Reading a nanobody interface through its substitutions

An arginine in a loop near the end of the target, an ArsR family transcriptional regulator from Halobacteria, offered a binder a positive charge, a long side chain to lie against and a backbone available for hydrogen bonds. All structures and binding effects described here came from prediction, and none was measured.

Target sequence: MTMTKPEQMRLQLPSDKLVLEKLTEGRNLAANIASDVDRSRNYINQRMAQLHDYRLVRKVGPIEGTGLYEITPKGVATLRLIDEYDEGPEFEKRVEERAELIDVRTIEIIDEGNDQA

Starting nanobody sequence: EVQLLESGGGEVQPGGSLRLSCAASGFTFSSYWMIWYRQAPGKQREWVSTIKVDGRLFYAESVKGRFTISRDNAKNTLYLQMSSLRAEDTAVYYCAAEEEYDIFGPKIVPPGIEYWGQGTLVTVKP

Structure prediction before any mutation:
């Protein structure tokens, strides 16, 4: 019995790049993205699940299973470095270093202005 | 016309210090992340340090505690103070600039063009 290697981040290009690019435009559904990038819904669903497992995207909304995704700092870093992509641990390491530079800023700041008792 | 002009490279003894400068023009300097990269002969280009628009500083592990990045927005100049230099720091050092691409709400500004200087050579004697 062979030991299972830790899963490496393996992208399928150009499809994963196209998905990440669409998610820089805003939160979206896999079905909408599949239509926009001219790929089957089943294929894009598989890619979205894999990108989620890599933490390049996250699921959005208070109700689980709505199918809405948004890009993460790691996803943005991956897209920024995509032309240097190669299989292997060094690409993911560079992505994680770059992701530390990226802040998540929210438009809603309701709790920041509220008095704390 | 964006220009990034590095200076301050040269030869130095191990344990020595150098200060690199990068004079910038052709863009709103204070609105860009400023970056140092380096490339040793036969190696891939390596990120060294970034200073963000808000002033936060980031360093590669290999240079933490030895290098200090800073900027002077009034002079449109980026600096890298290098101390405790080692032979493995020998490289051409490049200044770069790119627009901020933080995530802002559910959307980001798409990654923009990254501008590069021509480089300045730092040689740390064996």
């Amino acid at each position: 019995m062979t030991m299972t290697k830790p899963e490496q981040m393996r992208l399928q290009l150009p499809s994963d790049k196209l998905v990440l690019e669409k998610l820089t435009e805003g939160r979206n559904l896999a079905a909408n993205i599949a239509s926009d990038v001219d790929r089957s819904r089943n294929y894009i669903n598989q890619r979205m699940a894999q990108l989620h497992d890599y933490r390049l995207v996250r699921k959005v909304g208070p109700i689980e299973g709505t199918g809405l995704y948004e890009i993460t700092p790691k996803g943005v870093a991956t897209l920024r470095l995509i032309d240097e992509y190669d299989e292997g641990p060094e690409f993911e390491k560079r992505v994680e270093e770059r992701a530390e530079l990226i802040d998540v800023r929210t438009i809603e700041i309701i709790d920041e202005g509220n008095d704390q008792a | 016309e964006v220009q990034l002009l590095e200076s301050g490279g040269g030869e130095v003894q191990p344990g020595g210090s150098l200060r690199l400068s990068c004079a910038a023009s052709g863009f709103t300097f204070s609105s860009y992340w400023m970056i140092w990269y380096r490339q040793a002969p036969g190696k891939q280009r390596e990120w060294v340090s970034t200073i963000k628009v808000d002033g936060r500083l980031f360093y590669a592990e290999s240079v933490k505690g030895r290098f200090t990045i800073s900027r002077d927005n009034a002079k449109n100049t980026l600096y890298l103070q290098m101390s405790s230099l080692r032979a493995e720091d020998t490289a051409v050092y490049y200044c770069a600039a790119e627009e901020e691409y933080d995530i802002f709400g559910p959307k980001i500004v798409p990654p923009g063009i990254e501008y590069w200087g021509q480089g300045t050579l730092v040689t740390v004697k064996p």

With each chain numbered sequentially, without an antibody scheme, that arginine was R105. The nanobody's CDR3 loop ran past it and across target V76 and T24, while CDR2 met target L101 and D103. Every substitution was in the nanobody, and each variant was compared with the baseline, the best design up to that point.

The first variant, K107->G with I108->H, scored far above the starting design. In CDR3, K107 had rested against target E25, whereas the glycine backbone hydrogen-bonded to target E70. H108 only grazed the target, but nanobody V109 took over the isoleucine's backbone bond to target T24 and its packing against T24 and V76. Nanobody E98 lost its salt bridge to target R98. Glycine's flexibility may have let the loop shift, though neither substitution was tested alone. This became the baseline.

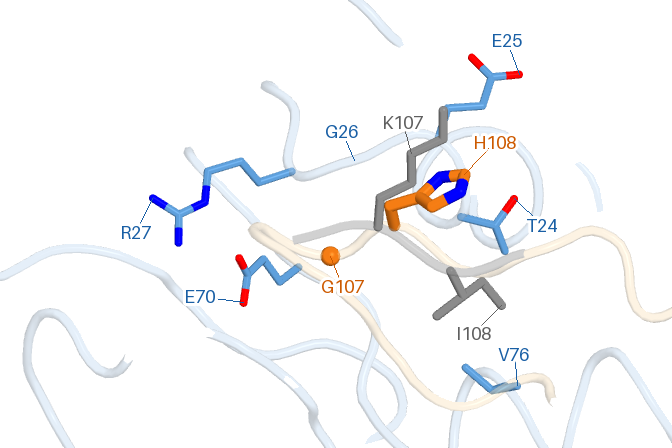
I108->H and K107->G near target T24, E25 and E70, with old side chains gray, new ones orange and target residues blue. The close-ups each come from a single predicted structure, whose polar contacts are dashed; the description keeps to bonds found in a majority of the models.

I103->W with P106->K came out far behind in the prediction. I103 had nestled among target I71, T72, P73, V76, I102 and V104, while P106 lay against target R27. The variant could not be placed reliably. Tryptophan may have been too bulky for that largely nonpolar patch, or lysine unwelcome beside an arginine.

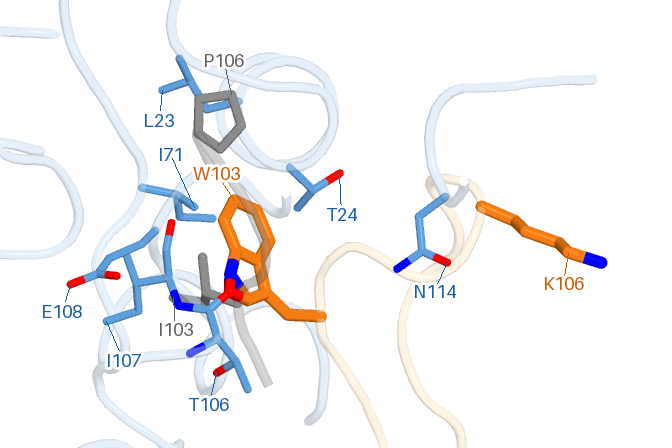
I103->W and P106->K, with target residues including T24, I71 and I107.

In CDR2, T50->R with K52->S was predicted to impair binding severely. T50 had touched target L101, and K52 had bonded to that leucine's backbone while forming a salt bridge with target D103. No dependable pose emerged. Serine lacks lysine's reach and charge, and arginine may have crowded the leucine.

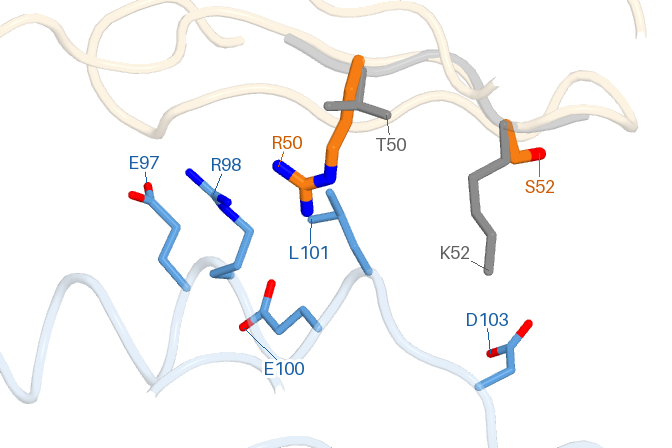
T50->R and K52->S, overlaid on the baseline pose near target L101 and D103.

For D102->Y with G112->Q, the predicted effect was strongly negative. Nanobody D102 had paired with the charge of target R105 and bonded to the backbone of target D103, while the G112 backbone bonded to target R80. The new arrangement was uncertain, but a neutral tyrosine could not have preserved the salt bridge.

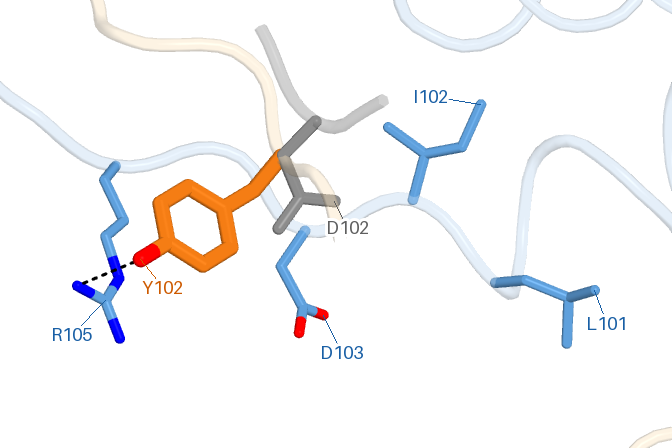
D102->Y beside target L101, I102, D103 and R105.

The variant carrying R56->K and D102->E scored far below the baseline. R56 had formed a salt bridge with target D103, as D102 had with target R105. Both charges were conserved, yet the complex lost its well-defined placement, suggesting that side-chain length and shape mattered at one or both positions.

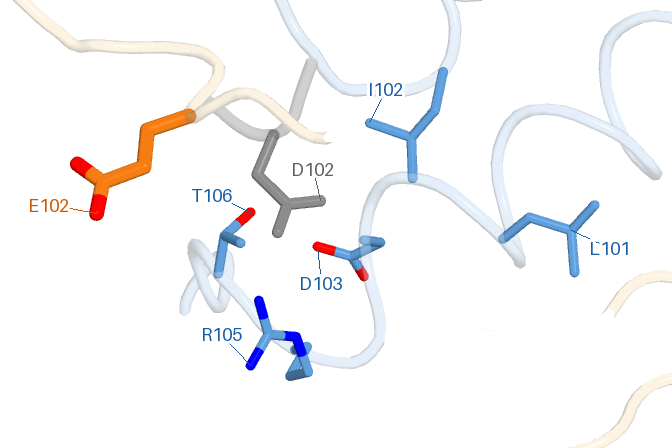
D102->E with the target stretch around D103 and R105.

Together, D54->E, E100->D and G105->S were expected to reduce affinity sharply. D54 had sat near the like charge of target D103, E100 had paired with target R105, and the G105 backbone had bonded to target R105 and T106. Without a trustworthy pose, shorter reach at position 100 and lost flexibility at 105 remained only possible causes.

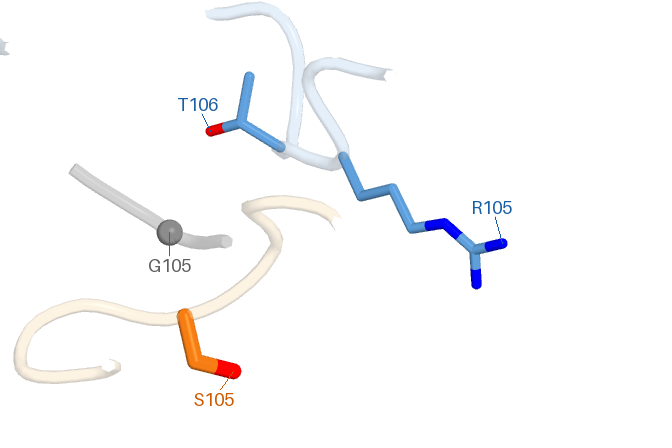
G105->S, superimposed on the baseline pose beside target R105 and T106.

I103->D with G107->S fell far behind in the prediction. The isoleucine had occupied the patch around target V76, and the glycine backbone had reached target E70. No convincing arrangement replaced these contacts. Burying aspartate among nonpolar groups is generally costly, which offered a plausible explanation.

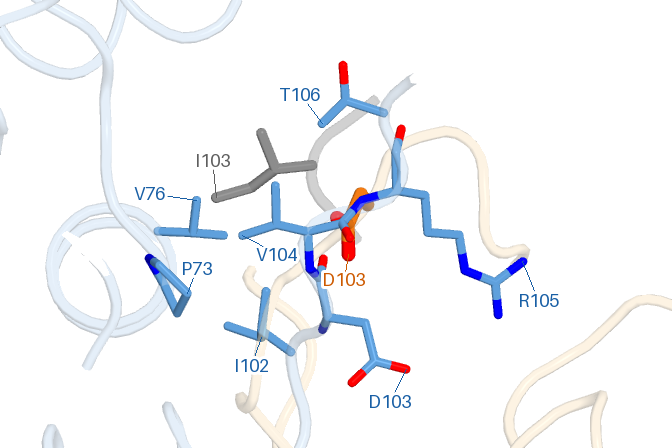
I103->D, laid onto the baseline pose near target P73, V76, I102 and V104.

Combining D102->E with H108->I had a strongly negative predicted effect. H108 had merely brushed target T24, E25 and G26, whereas D102 had engaged target D103 and R105 closely. The pose was again unresolved. Glutamate's appearance in another poor variant cast suspicion on its extra length, without isolating it.

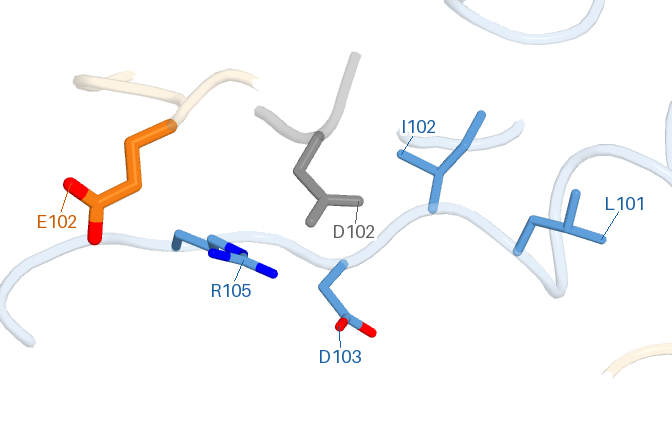
D102->E, overlaid on the baseline pose beside target D103 and R105.

R56->V with P111->N scored far below the baseline. P111 had made only glancing contact with target R80, while R56 had supplied a salt bridge to target D103 that valine could not form. Losing that charge, or proline's rigidity, might explain why no reliable pose was found.

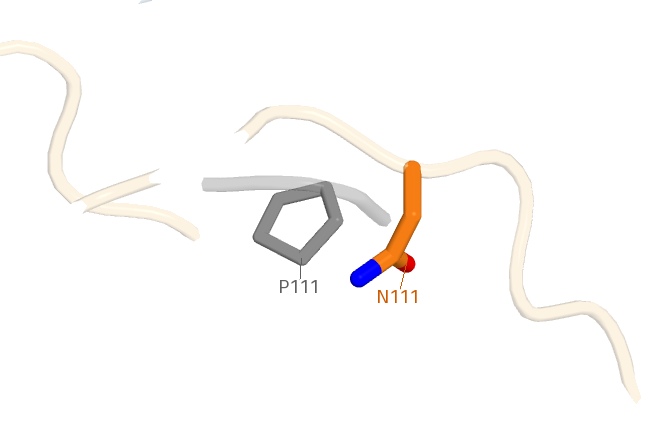
P111->N on the baseline pose, with no target residue close enough to draw.

F58->K with G107->R was predicted to impair binding greatly. The F58 ring had covered target L101, and G107 had bonded to target E70 through its backbone. The variant's placement was unclear. Lysine may have been a poor partner for leucine, or arginine may have disturbed the loop.

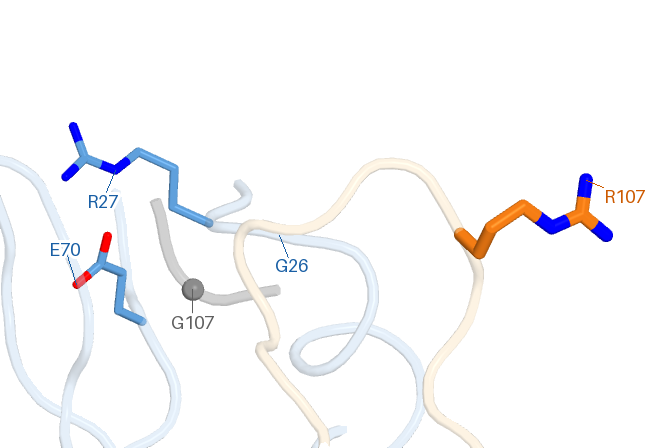
G107->R, superimposed on the baseline pose near target G26, R27 and E70.

The prediction put R56->F with G105->A far behind. Phenylalanine removed the charge facing target D103, and alanine added a methyl group where the backbone had bonded to target R105 and T106. Either could have contributed, but the modelled complex was too uncertain to tell.

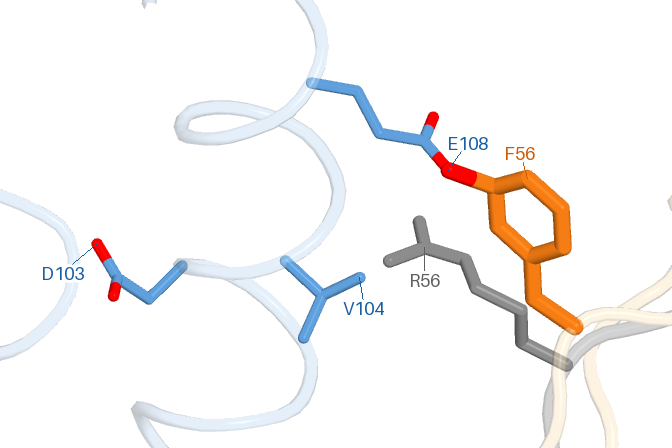
R56->F with target D103, V104 and E108.

P106->L with H108->I was predicted to improve binding. Leucine kept proline's packing and backbone bond with target R27, and isoleucine, like histidine, only skimmed target T24, E25 and G26. These contacts did not explain the gain. The result did suggest that I108 had not been the main problem when paired with D102->E. Both substitutions entered the baseline.

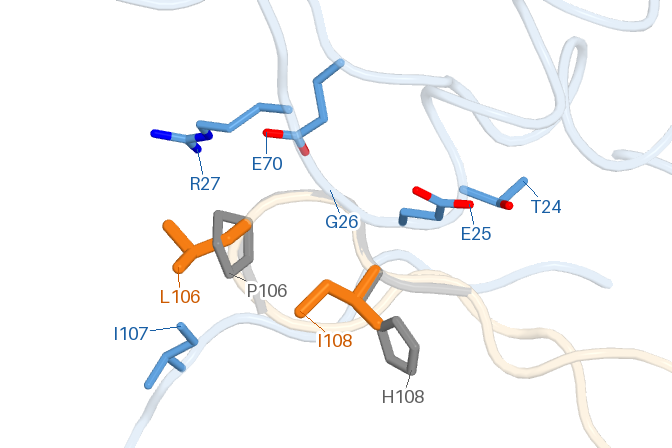
P106->L and H108->I near target T24, E25, G26 and R27.

L106->W with G112->Y scored about level with the new baseline. Tryptophan retained the contacts with target R27, and tyrosine leaned on target R80, which glycine had by then scarcely reached. Both positions apparently had room for large rings, but added bulk brought no net advantage, and the baseline stayed unchanged.

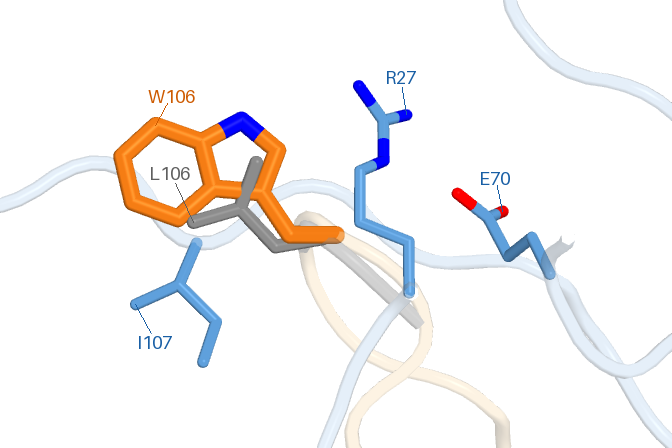
L106->W beside target R27, E70 and I107.

The combination of V53->T, G112->K and E114->Q was expected to enhance affinity greatly. K112 lay against target R80, while positions 53 and 114 had no stable target contact in either baseline or variant. Nanobody G105 regained a backbone bond with target R105, and nanobody K52 was no longer near that arginine's like charge. Hydrogen bonds from nanobody Q44 to target R94 and from Y101 to target R98 disappeared. Since lysine and arginine are both positive, any benefit from K112 presumably involved packing or loop shape. No substitution could be credited alone, and all three were carried forward.

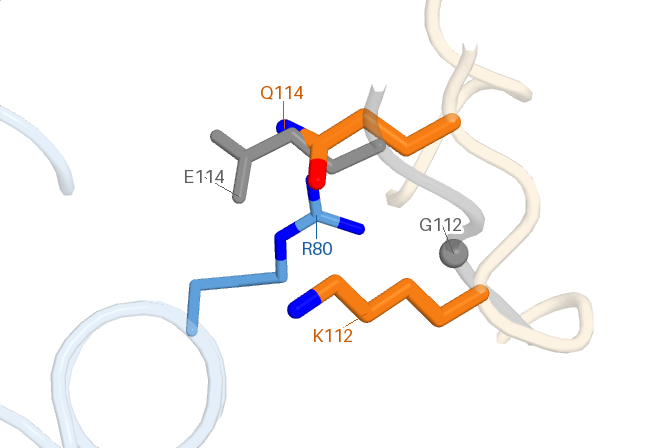
G112->K and E114->Q with target R80.

I103->V, G107->T and I108->L together scored far below this baseline. I103 had filled the patch around target V76, G107 now shared a backbone bond with target G26, and I108 had little contact. No secure pose remained. Valine may have underfilled the patch, or branched threonine may have resisted the backbone shape that glycine allowed.

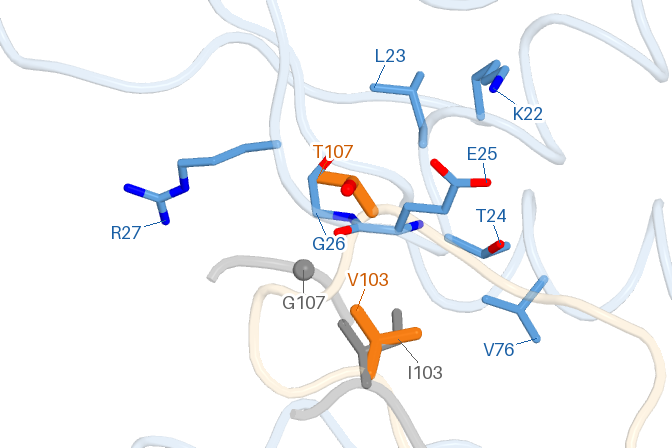
I103->V and G107->T, overlaid on the baseline pose with target residues including G26 and V76.

For G105->L with I108->Q, the predicted effect was negative. L105 touched target E108 and bonded to it through the backbone, but glycine's bond to target R105 was gone. Q108 remained as peripheral as isoleucine. The new contacts seemingly did not compensate for the lost backbone pairing.

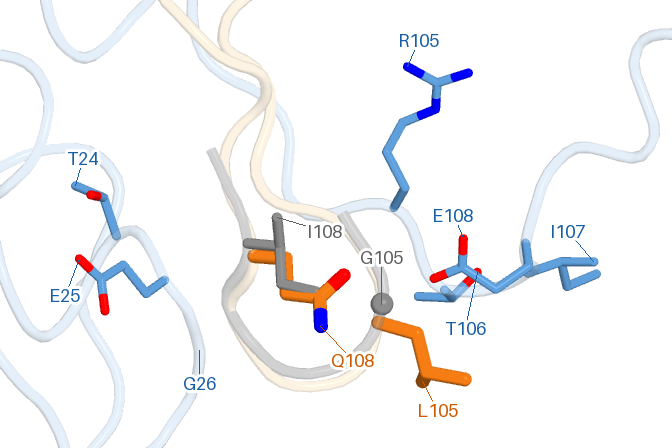
G105->L and I108->Q near target T24 to G26 and R105 to E108.

E100->D, F104->D and K112->P came out far behind in the prediction. D100 lost glutamate's salt bridge to target R105, and D104 hardly reached that arginine, against which phenylalanine had packed. P112 still touched target R80, and nanobody Y37 gained a hydrogen bond to target R98, but L106 lost its hold on target R27. Short acidic side chains appeared unable to replace the reach and surface that R105 had been offered.

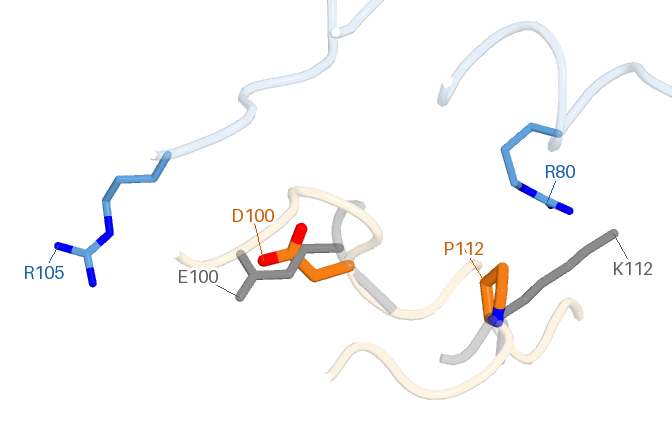
K112->P and E100->D with target R80 and R105.

D102->R with I103->V was expected to reduce affinity steeply. Arginine reversed the charge that had paired with target R105, and valine shortened the side chain in the nonpolar patch. Repulsion and looser packing were both plausible, though no reliable structure was available to check them.

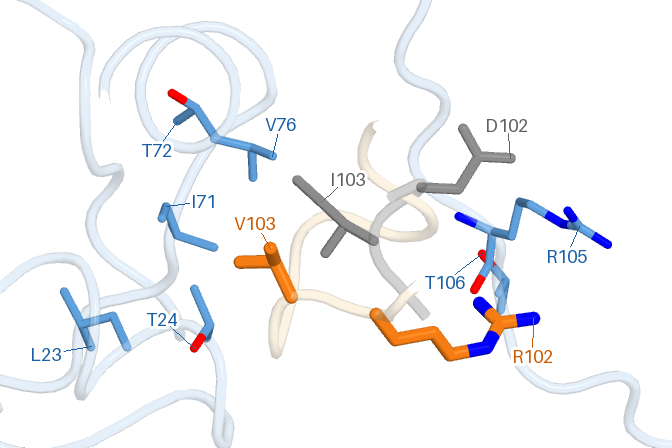
I103->V and D102->R, laid onto the baseline pose near target I71, T72, V76 and R105.

The best design overall carried V53->T, P106->L, K107->G, G112->K and E114->Q, with position 108 restored to isoleucine. It scored far above the start, and its interface was predicted with confidence.

Final nanobody sequence: EVQLLESGGGEVQPGGSLRLSCAASGFTFSSYWMIWYRQAPGKQREWVSTIKTDGRLFYAESVKGRFTISRDNAKNTLYLQMSSLRAEDTAVYYCAAEEEYDIFGLGIVPPKIQYWGQGTLVTVKP

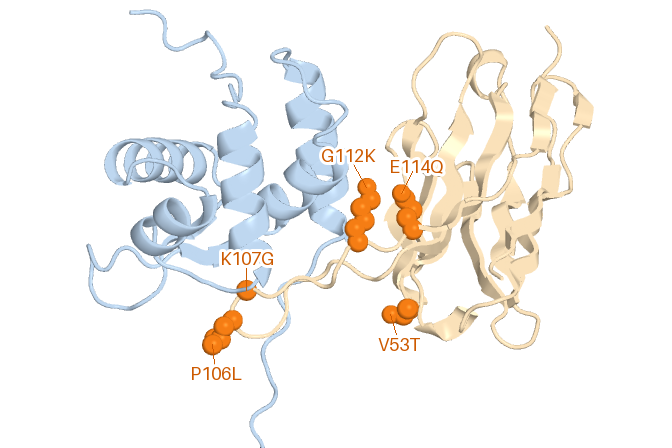
The whole final complex, with the target pale blue, the nanobody pale orange and side chains differing from the start as orange spheres.

Against this target, the predictions favored a CDR3 with I103 in the nonpolar patch around target V76, and with E100, D102 and F104 supplying charge and packing to target R105. They favored glycine at 105 and 107, in a stretch through V109 that paired its backbone with target R105, R27, G26 and T24. In CDR2, they favored T50 and F58 against target L101, and positive K52 and R56 facing target D103. Nanobody positions 106 and 112 accepted larger side chains, with leucine and lysine in the best combination.

Because substitutions came in groups, these preferences remained inferences. The predictions argued against resizing or charging I103, replacing the loop glycines, and altering the salt-bridge partners of target D103 and R105, even with residues of the same charge.